# Design review: a nanobody against Photorhabdus killer protein

The target was the killer protein from Photorhabdus, and the binder was a 118-residue nanobody.

Target sequence: MIKSWKHKGLRKYYEKGTTAGIVAHHANRLDLLLNALDLASCLNDLSLPSFQLHPLTGDRKGIWAVSVSGNWRLTFEFNDGDVYTYGFQDASRRQRSESPGA

Starting nanobody: QVQLVESGGGLVQAGGSLRLSCAASGFTLSIADVAWFRRAPGKEREFVAAIDWSGGSTFYTDSVKGRFTISRDHAKNTVSLQMNSLRPEDTAVYYCATFFPYTTDSYWGQGTRVTVSA

Folding the sequences together gives this model.
């Protein structure tokens, strides 16, 4: 179950369907990812090949990532079925969509 | 490229059953994870069920667990959603969608309407 949100726009999208705080063309992908995060009881439940689930290293050890688009990742901690989302990571470059950002 | 066509929707009384089908053309579903979503009147789109590319792992939202079964048929290149013990709250347009390991695009069908009357 998702217990916390550091990204306000992502929370509003998940709870209300409001796309103003996210990249609008990510909406379909985020629906799959966020519902899977909310329903997961263990990390193996997030092992769909299209998610590309992987752990982060170094300063960010203990944080997991799943693929949203291109180099965009959704990052989170996972503990005993509970998810603590951090928000988006763009490893290559910042990309803006036609939607307003958060 | 990818075309997805849902079928099997209709009107059914509460307690009844329907079987939805998602047929792909232009590629094999054996390379894609597949999910069903639904959108009820006046509500947001919600996740229903997913099946991985191999058919080995399935996932269901809590409100449908035990009543709905997602499956794939590699020979027919289809994914199906068997819906049993239908309730009025299952009334929605149902969409199938594909997700791939090598691209972040998702491809969606047009939707099939399910109406469950009391």
């Amino acid at each position: 179950m998702i217990k916390s949100w550091k990204h306000k726009g992502l929370r509003k999208y998940y709870e209300k369907g409001t796309t103003a705080g996210i990249v609008a063309h990510h909406a379909n992908r985020l629906d799959l990812l966020l519902n899977a995060l909310d329903l997961a009881s263990c990390l193996n439940d997030l092992s769909l090949p299209s998610f590309q689930l992987h752990p982060l290293t170094g300063d960010r050890k203990g944080i997991w990532a799943v693929s949203v688009s291109g180099n965009w990742r959704l990052t989170f901690e996972f503990n005993d079925g509970d998810v603590y989302t951090y928000g988006f990571q763009d490893a290559s470059r910042r990309q803006r969509s036609e939607s307003p950002g958060a | 490229q990818v075309q997805l066509v849902e079928s099997g929707g209709g009107l059914v009384q509460a307690g009844g059953s329907l079987r939805l089908s998602c047929a792909a053309s232009g590629f094999t579903l054996s390379i894609a994870d597949v999910a069903w979503f639904r959108r009820a009147p006046g509500k947001e789109r919600e996740f229903v069920a997913a099946i991985d590319w191999s058919g080995g792992s399935t996932f269901y939202t809590d409100s449908v667990k035990g009543r709905f079964t997602i499956s794939r048929d590699h020979a027919k290149n289809t994914v199906s959603l068997q819906m049993n013990s239908l309730r009025p709250e299952d009334t929605a347009v149902y969409y199938c969608a594909t997700f791939f390991p090598y691209t972040t695009d998702s491809y969606w069908g047009q939707g099939t309407r399910v109406t469950v009357s009391a």

The target's site was largely helical, with hydrophobic L32, A36 and L39 among polar N28, R29, D31 and D45. It also included L48 to Q52 and the strand from S67 to S69.

Initially, binder F37, F47 and F99 surrounded target L32, binder D33 hydrogen-bonded to target S50, and binder R45 formed a salt bridge with target D31. Numbering is sequential along each chain, with no antibody scheme, and all mutations were in the binder. Every structure and binding effect here was computed rather than measured.

## Round 1

The mutations were W to A at position 53 and T to H at 104, where the old residues touched target P49 and S69, respectively. Following them, predicted binding was weaker. No reliable pose emerged to explain why.

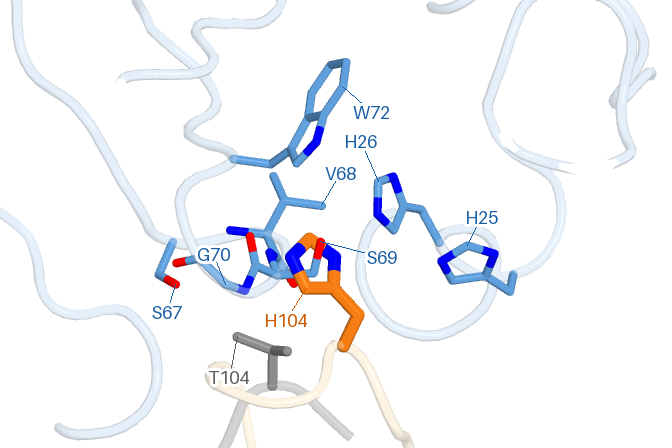
T to H at 104, overlaid on the parent's pose near target H26 and S69, with the old side chain gray, the new orange and target residues blue. Dashes in these pictures mark polar contacts in a single prediction; the text follows the consensus of the predictions, so the two can differ.

## Round 2

This round changed D to N at position 52, F to G at 100 and P to W at 101. Binder D52 had rested on target L48, while the other two grazed target S50. The variant was predicted to underperform the parent sequence, and its contacts remained uncertain.

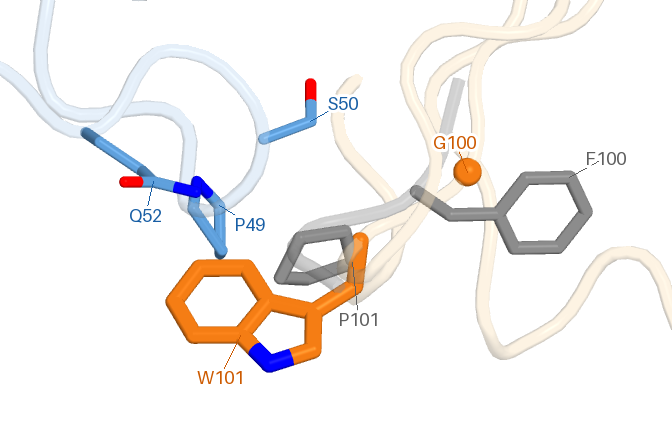
P to W at 101 and F to G at 100, near target P49, S50 and Q52.

## Round 3

D to M at position 52 and F to W at 99 replaced residues touching target L48 and target R29 and L32, respectively. Against the parent sequence, the modelled hold was looser. No dependable pose resulted, but tryptophan may have fitted the helix poorly.

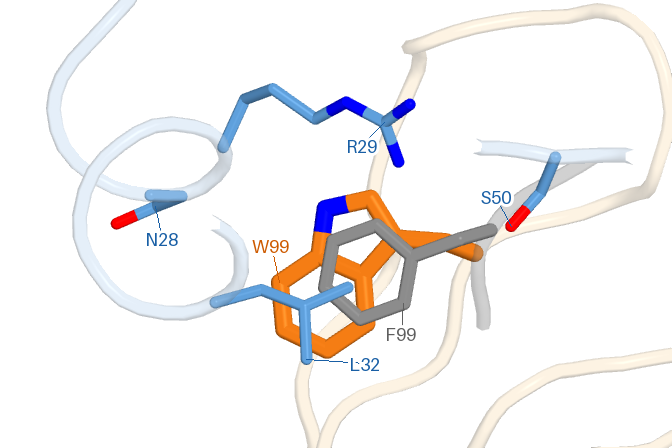
F to W at 99, near target R29 and L32.

## Round 4

A to L at position 35 accompanied D to G at 52 and F to N at 99. Binder A35 had brushed target L32, and the others covered target L48, R29 and L32. With these mutations, the hold was expected to loosen. Their separate effects were unresolved.

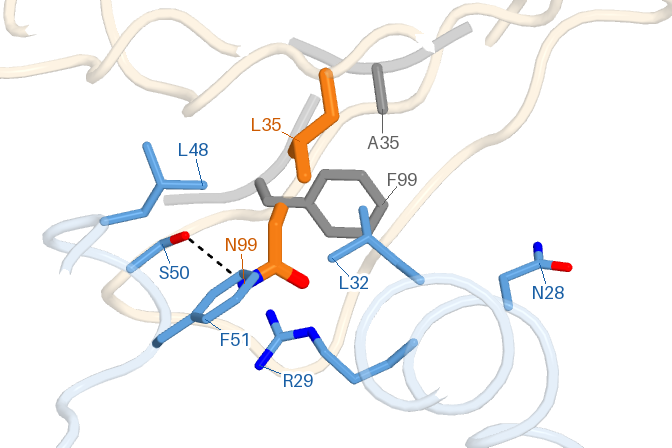
F to N at 99 and A to L at 35, near target L32.

## Round 5

D to G at position 33 removed the side chain hydrogen-bonded to target S50, and F to W at 59 enlarged a ring lying on target D45 and L48. The pair likely disfavored complex formation. The pose was uncertain, though losing those hydrogen bonds plausibly contributed.

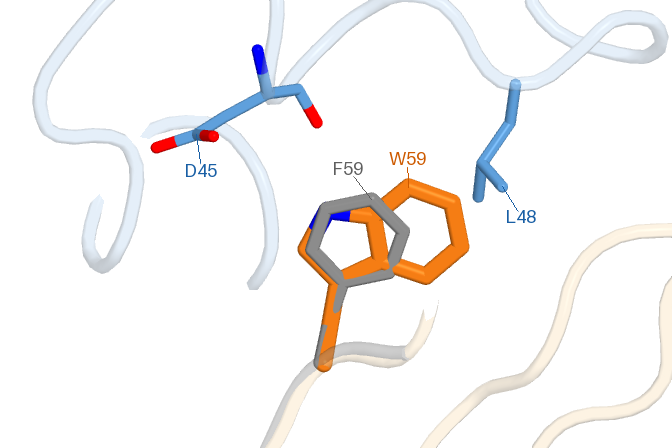
F to W at 59, overlaid on the parent's pose near target D45 and L48.

## Round 6

The mutations were D to E at position 33, F to M at 99 and P to L at 101. The old residues, respectively, bonded to target S50, covered target R29 and L32, and skimmed target P49, S50 and Q52. Computed binding was then weaker, with no clear geometry to assign a cause.

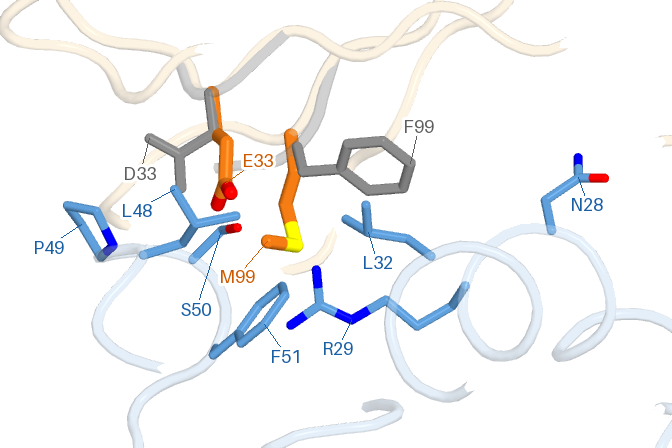
D to E at 33 and F to M at 99, overlaid on the parent's pose near target L32 and S50.

## Round 7

W to L at position 53, F to H at 59 and P to W at 101 altered the binder's contacts around target D45, L48 and P49. This variant fell short of the parent sequence in predicted binding. Its placement was too uncertain to interpret.

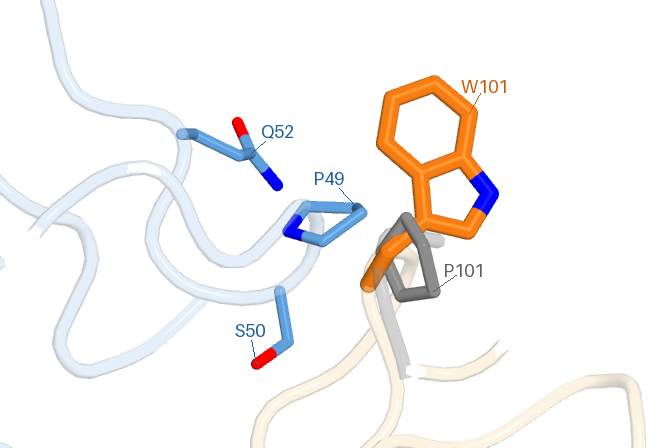
P to W at 101, near target P49, S50 and Q52.

## Round 8

F to Y at position 99 added a hydroxyl to the ring on target R29 and L32, while T to H at 104 enlarged the residue on target S69. The predicted hold was looser than the parent's. Crowding was possible, although no trustworthy pose showed it.

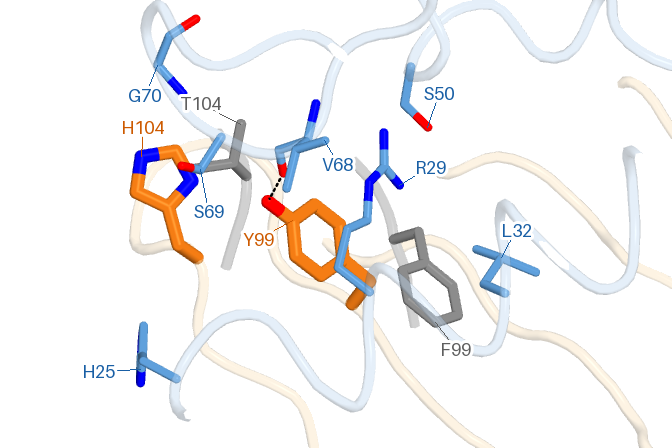
T to H at 104 and F to Y at 99, near target R29, L32 and S69.

## Round 9

This round changed S to K at position 57, T to S at 103 and T to A at 104. Of the old residues, only T104 had a steady contact, with target S69. With all three present, the hold was predicted to tighten greatly, and this became the parent sequence.

Binder K57 now lay against target N44, S47 and L48. Binder S103 grazed target R29 and V68 to G70, and binder A104 met target H26. Smaller side chains may have let the CDR3 loop settle closer while lysine's length extended the interface, but no mutation was tested alone.

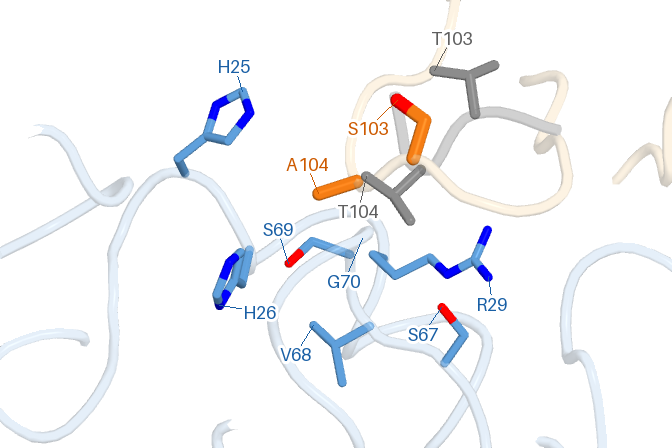
T to A at 104 and T to S at 103, near target H26, R29 and S69.

## Round 10

The mutations were F to L at position 100, A to F at 104 and S to G at 106. The old residues had, respectively, a backbone hydrogen bond to target R29, packing with target H26 and slight contact with target N28. The combination was predicted to disfavor complex formation strongly. No pose was convincing, but phenylalanine may have overfilled position 104.

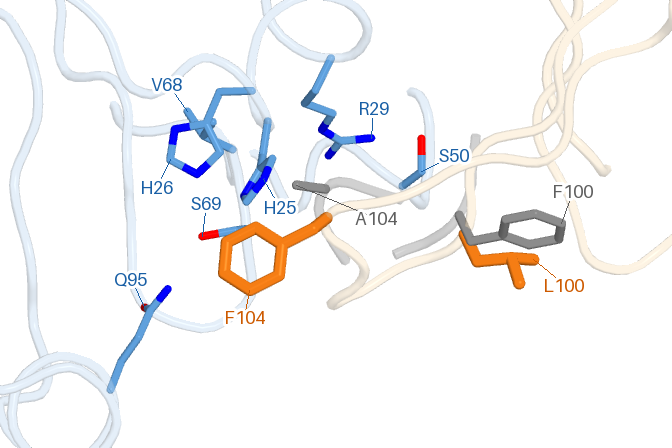
A to F at 104 and F to L at 100, near target H26 and R29.

## Round 11

D to E at position 33 lengthened the partner of target S50, and F to E at 59 replaced a ring spanning target A36, L39, D45 and L48. Afterwards, modelled binding was far weaker. Contacts were unresolved, though a carboxylate probably suited that greasy, partly acidic patch poorly.

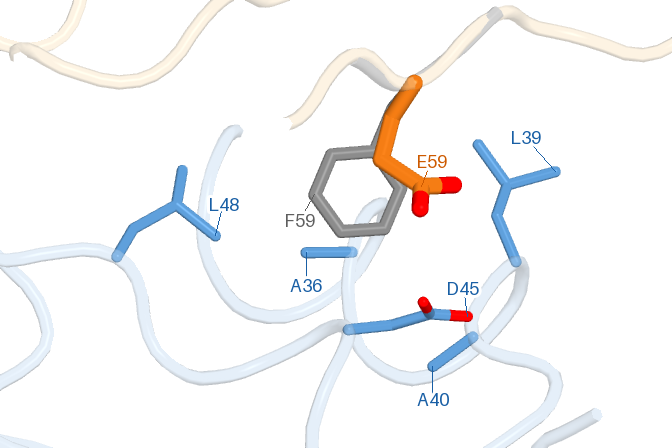
F to E at 59, overlaid on the parent's pose near target L39, D45 and L48.

## Round 12

F to N at position 59 removed the same ring, while S to W at 103 enlarged a residue skimming target R29 and V68 to G70. The variant trailed the parent sequence badly in predicted binding. Without a reliable pose, lost packing and loop crowding were both plausible.

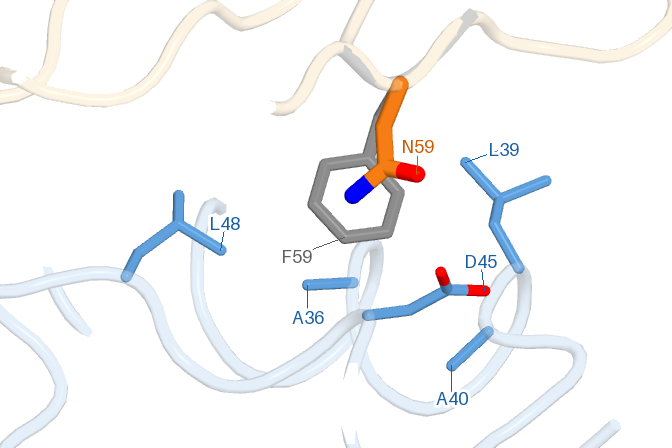
F to N at 59, overlaid on the parent's pose near target A36, L39 and L48.

## Round 13

A to S at position 50 joined K to Q at 57 and F to G at 59. Binder A50 had brushed target L32, and the others lay on target L48 and its neighbors. Compared with the parent's, the computed hold was much looser. The pose was unsettled, but losing the ring may have mattered.

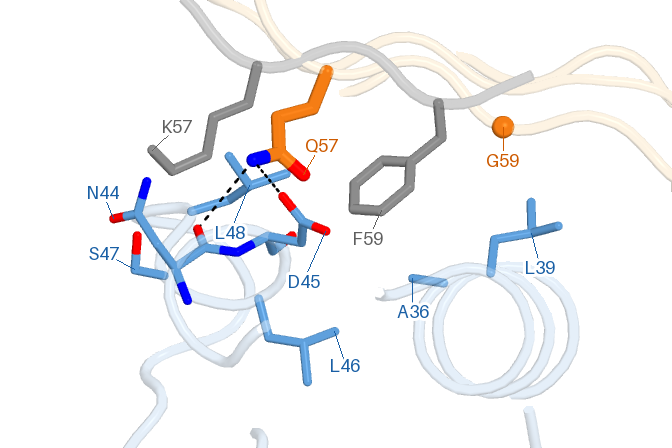
K to Q at 57 and F to G at 59, near target D45 and L48.

## Round 14

F to N at position 99 replaced the ring on target N28, R29 and L32, and A to V at 104 added branching beside target H26. Given both, the hold was expected to loosen sharply. No clear pose distinguished lost hydrophobic contact from added bulk.

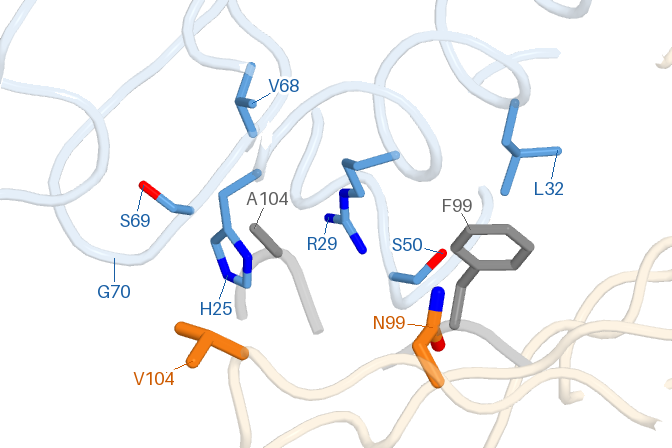
F to N at 99 and A to V at 104, overlaid on the parent's pose near target L32 and V68.

## Round 15

This round changed F to L at position 100, Y to D at 102 and A to T at 104, whose old residues engaged target R29, Q52 and H26, respectively. Together they likely disfavored complex formation heavily. The new contacts could not be established.

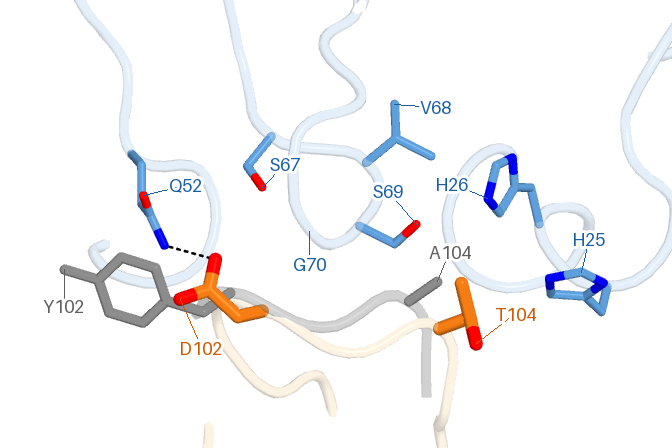
Y to D at 102 and A to T at 104, near target H26 and Q52.

## Round 16

The mutations were F to N at position 59, F to W at 99 and F to Y at 100. The first two rings had covered target leucines 32, 39 and 48, and the third residue's backbone bonded to target R29. Predicted binding became far weaker. Disrupted packing was a reasonable guess, without a firm pose to support it.

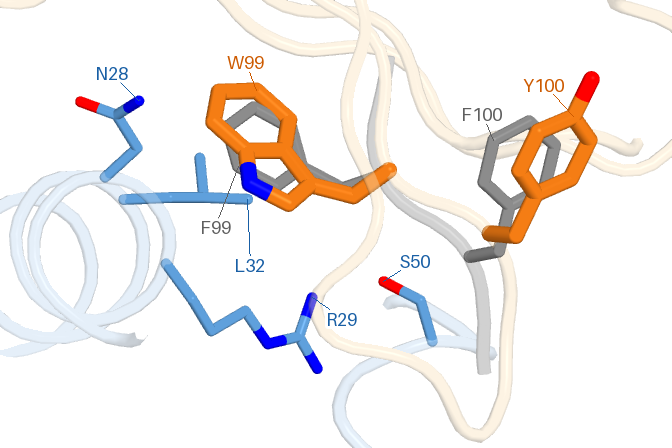
F to W at 99 and F to Y at 100, near target R29 and L32.

## Round 17

D to G at position 52 removed a side chain resting on target L48, and T to S at 58 changed one without lasting target contact. This variant outperformed the parent sequence in predicted binding and replaced it.

Binder G52 only grazed target L48 and P49, and binder S58 made no steady contact. Nearby, binder K57 gained a salt bridge with target D45, and binder W53 gained contact with target S50. Removing the aspartate may have freed the lysine to pair with the target. However, the same glycine appeared in round 4's unfavorable combination, before the lysine was present, and it was never tested alone.

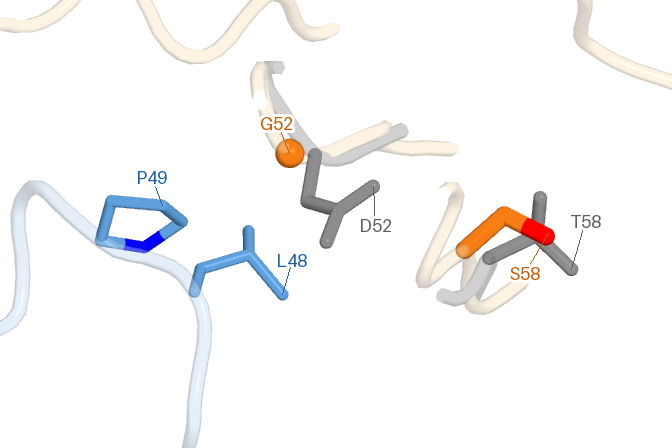
D to G at 52 and T to S at 58, with target L48 and P49.

## Round 18

This round changed F to G at position 100, P to S at 101 and A to T at 104. Binder F100's backbone had bonded to target R29, and binder P101 lay on target S50 and Q52. Binder A104 touched target H26 and shared a backbone hydrogen bond with target V68. Judged against the parent sequence, the predicted hold was far looser.

Binder G100 merely brushed target R29 and S50, binder S101 made a backbone hydrogen bond to target Q52, and binder T104 shifted to target S69. Binder K57 lost its packing on target D45 and L48, and binder Y102 lost its hydrogen bond to target Q52. A more flexible CDR3 with extra bulk at 104 may have unsettled the wider interface.

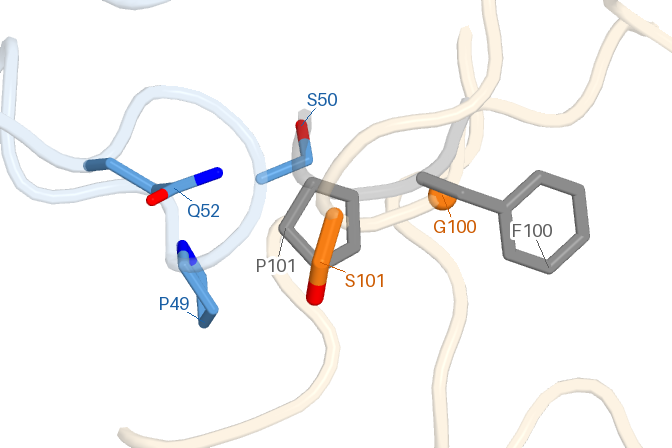
P to S at 101 and F to G at 100, near target S50 and Q52.

## What the predictions favored

The best design came from round 17, with predicted binding far better than at the start. It carried D to G at position 52, S to K at 57, T to S at 58 and 103, and T to A at 104.

Final sequence: QVQLVESGGGLVQAGGSLRLSCAASGFTLSIADVAWFRRAPGKEREFVAAIGWSGGKSFYTDSVKGRFTISRDHAKNTVSLQMNSLRPEDTAVYYCATFFPYSADSYWGQGTRVTVSA

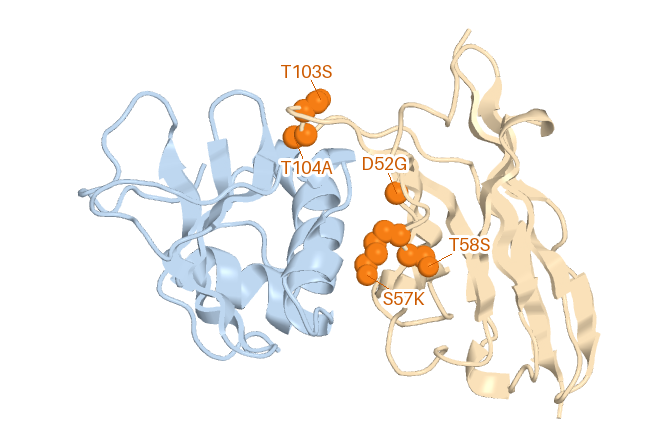
The final complex, with the target pale blue, the binder pale orange and side chains that differ from the start as orange spheres.

The predictions favored phenylalanines at binder positions 59 and 99 over the target's leucines, with polar partners around them: binder D33 for target S50, binder K57 for target D45 and binder Y102 for target Q52. They also favored small residues at binder positions 52, 103 and 104, and retention of binder F100 and P101, in a loop whose backbone bonded to target R29, S67, V68 and G70. The binder's framework residues F37, R45, F47 and W108 contacted the target helix but were never varied.

The changes to avoid, as modelled, were replacing F59 or F99 with polar or larger side chains, altering D33, and putting anything bigger than alanine at binder position 104. Because every round combined mutations, these single-position preferences remained inferences.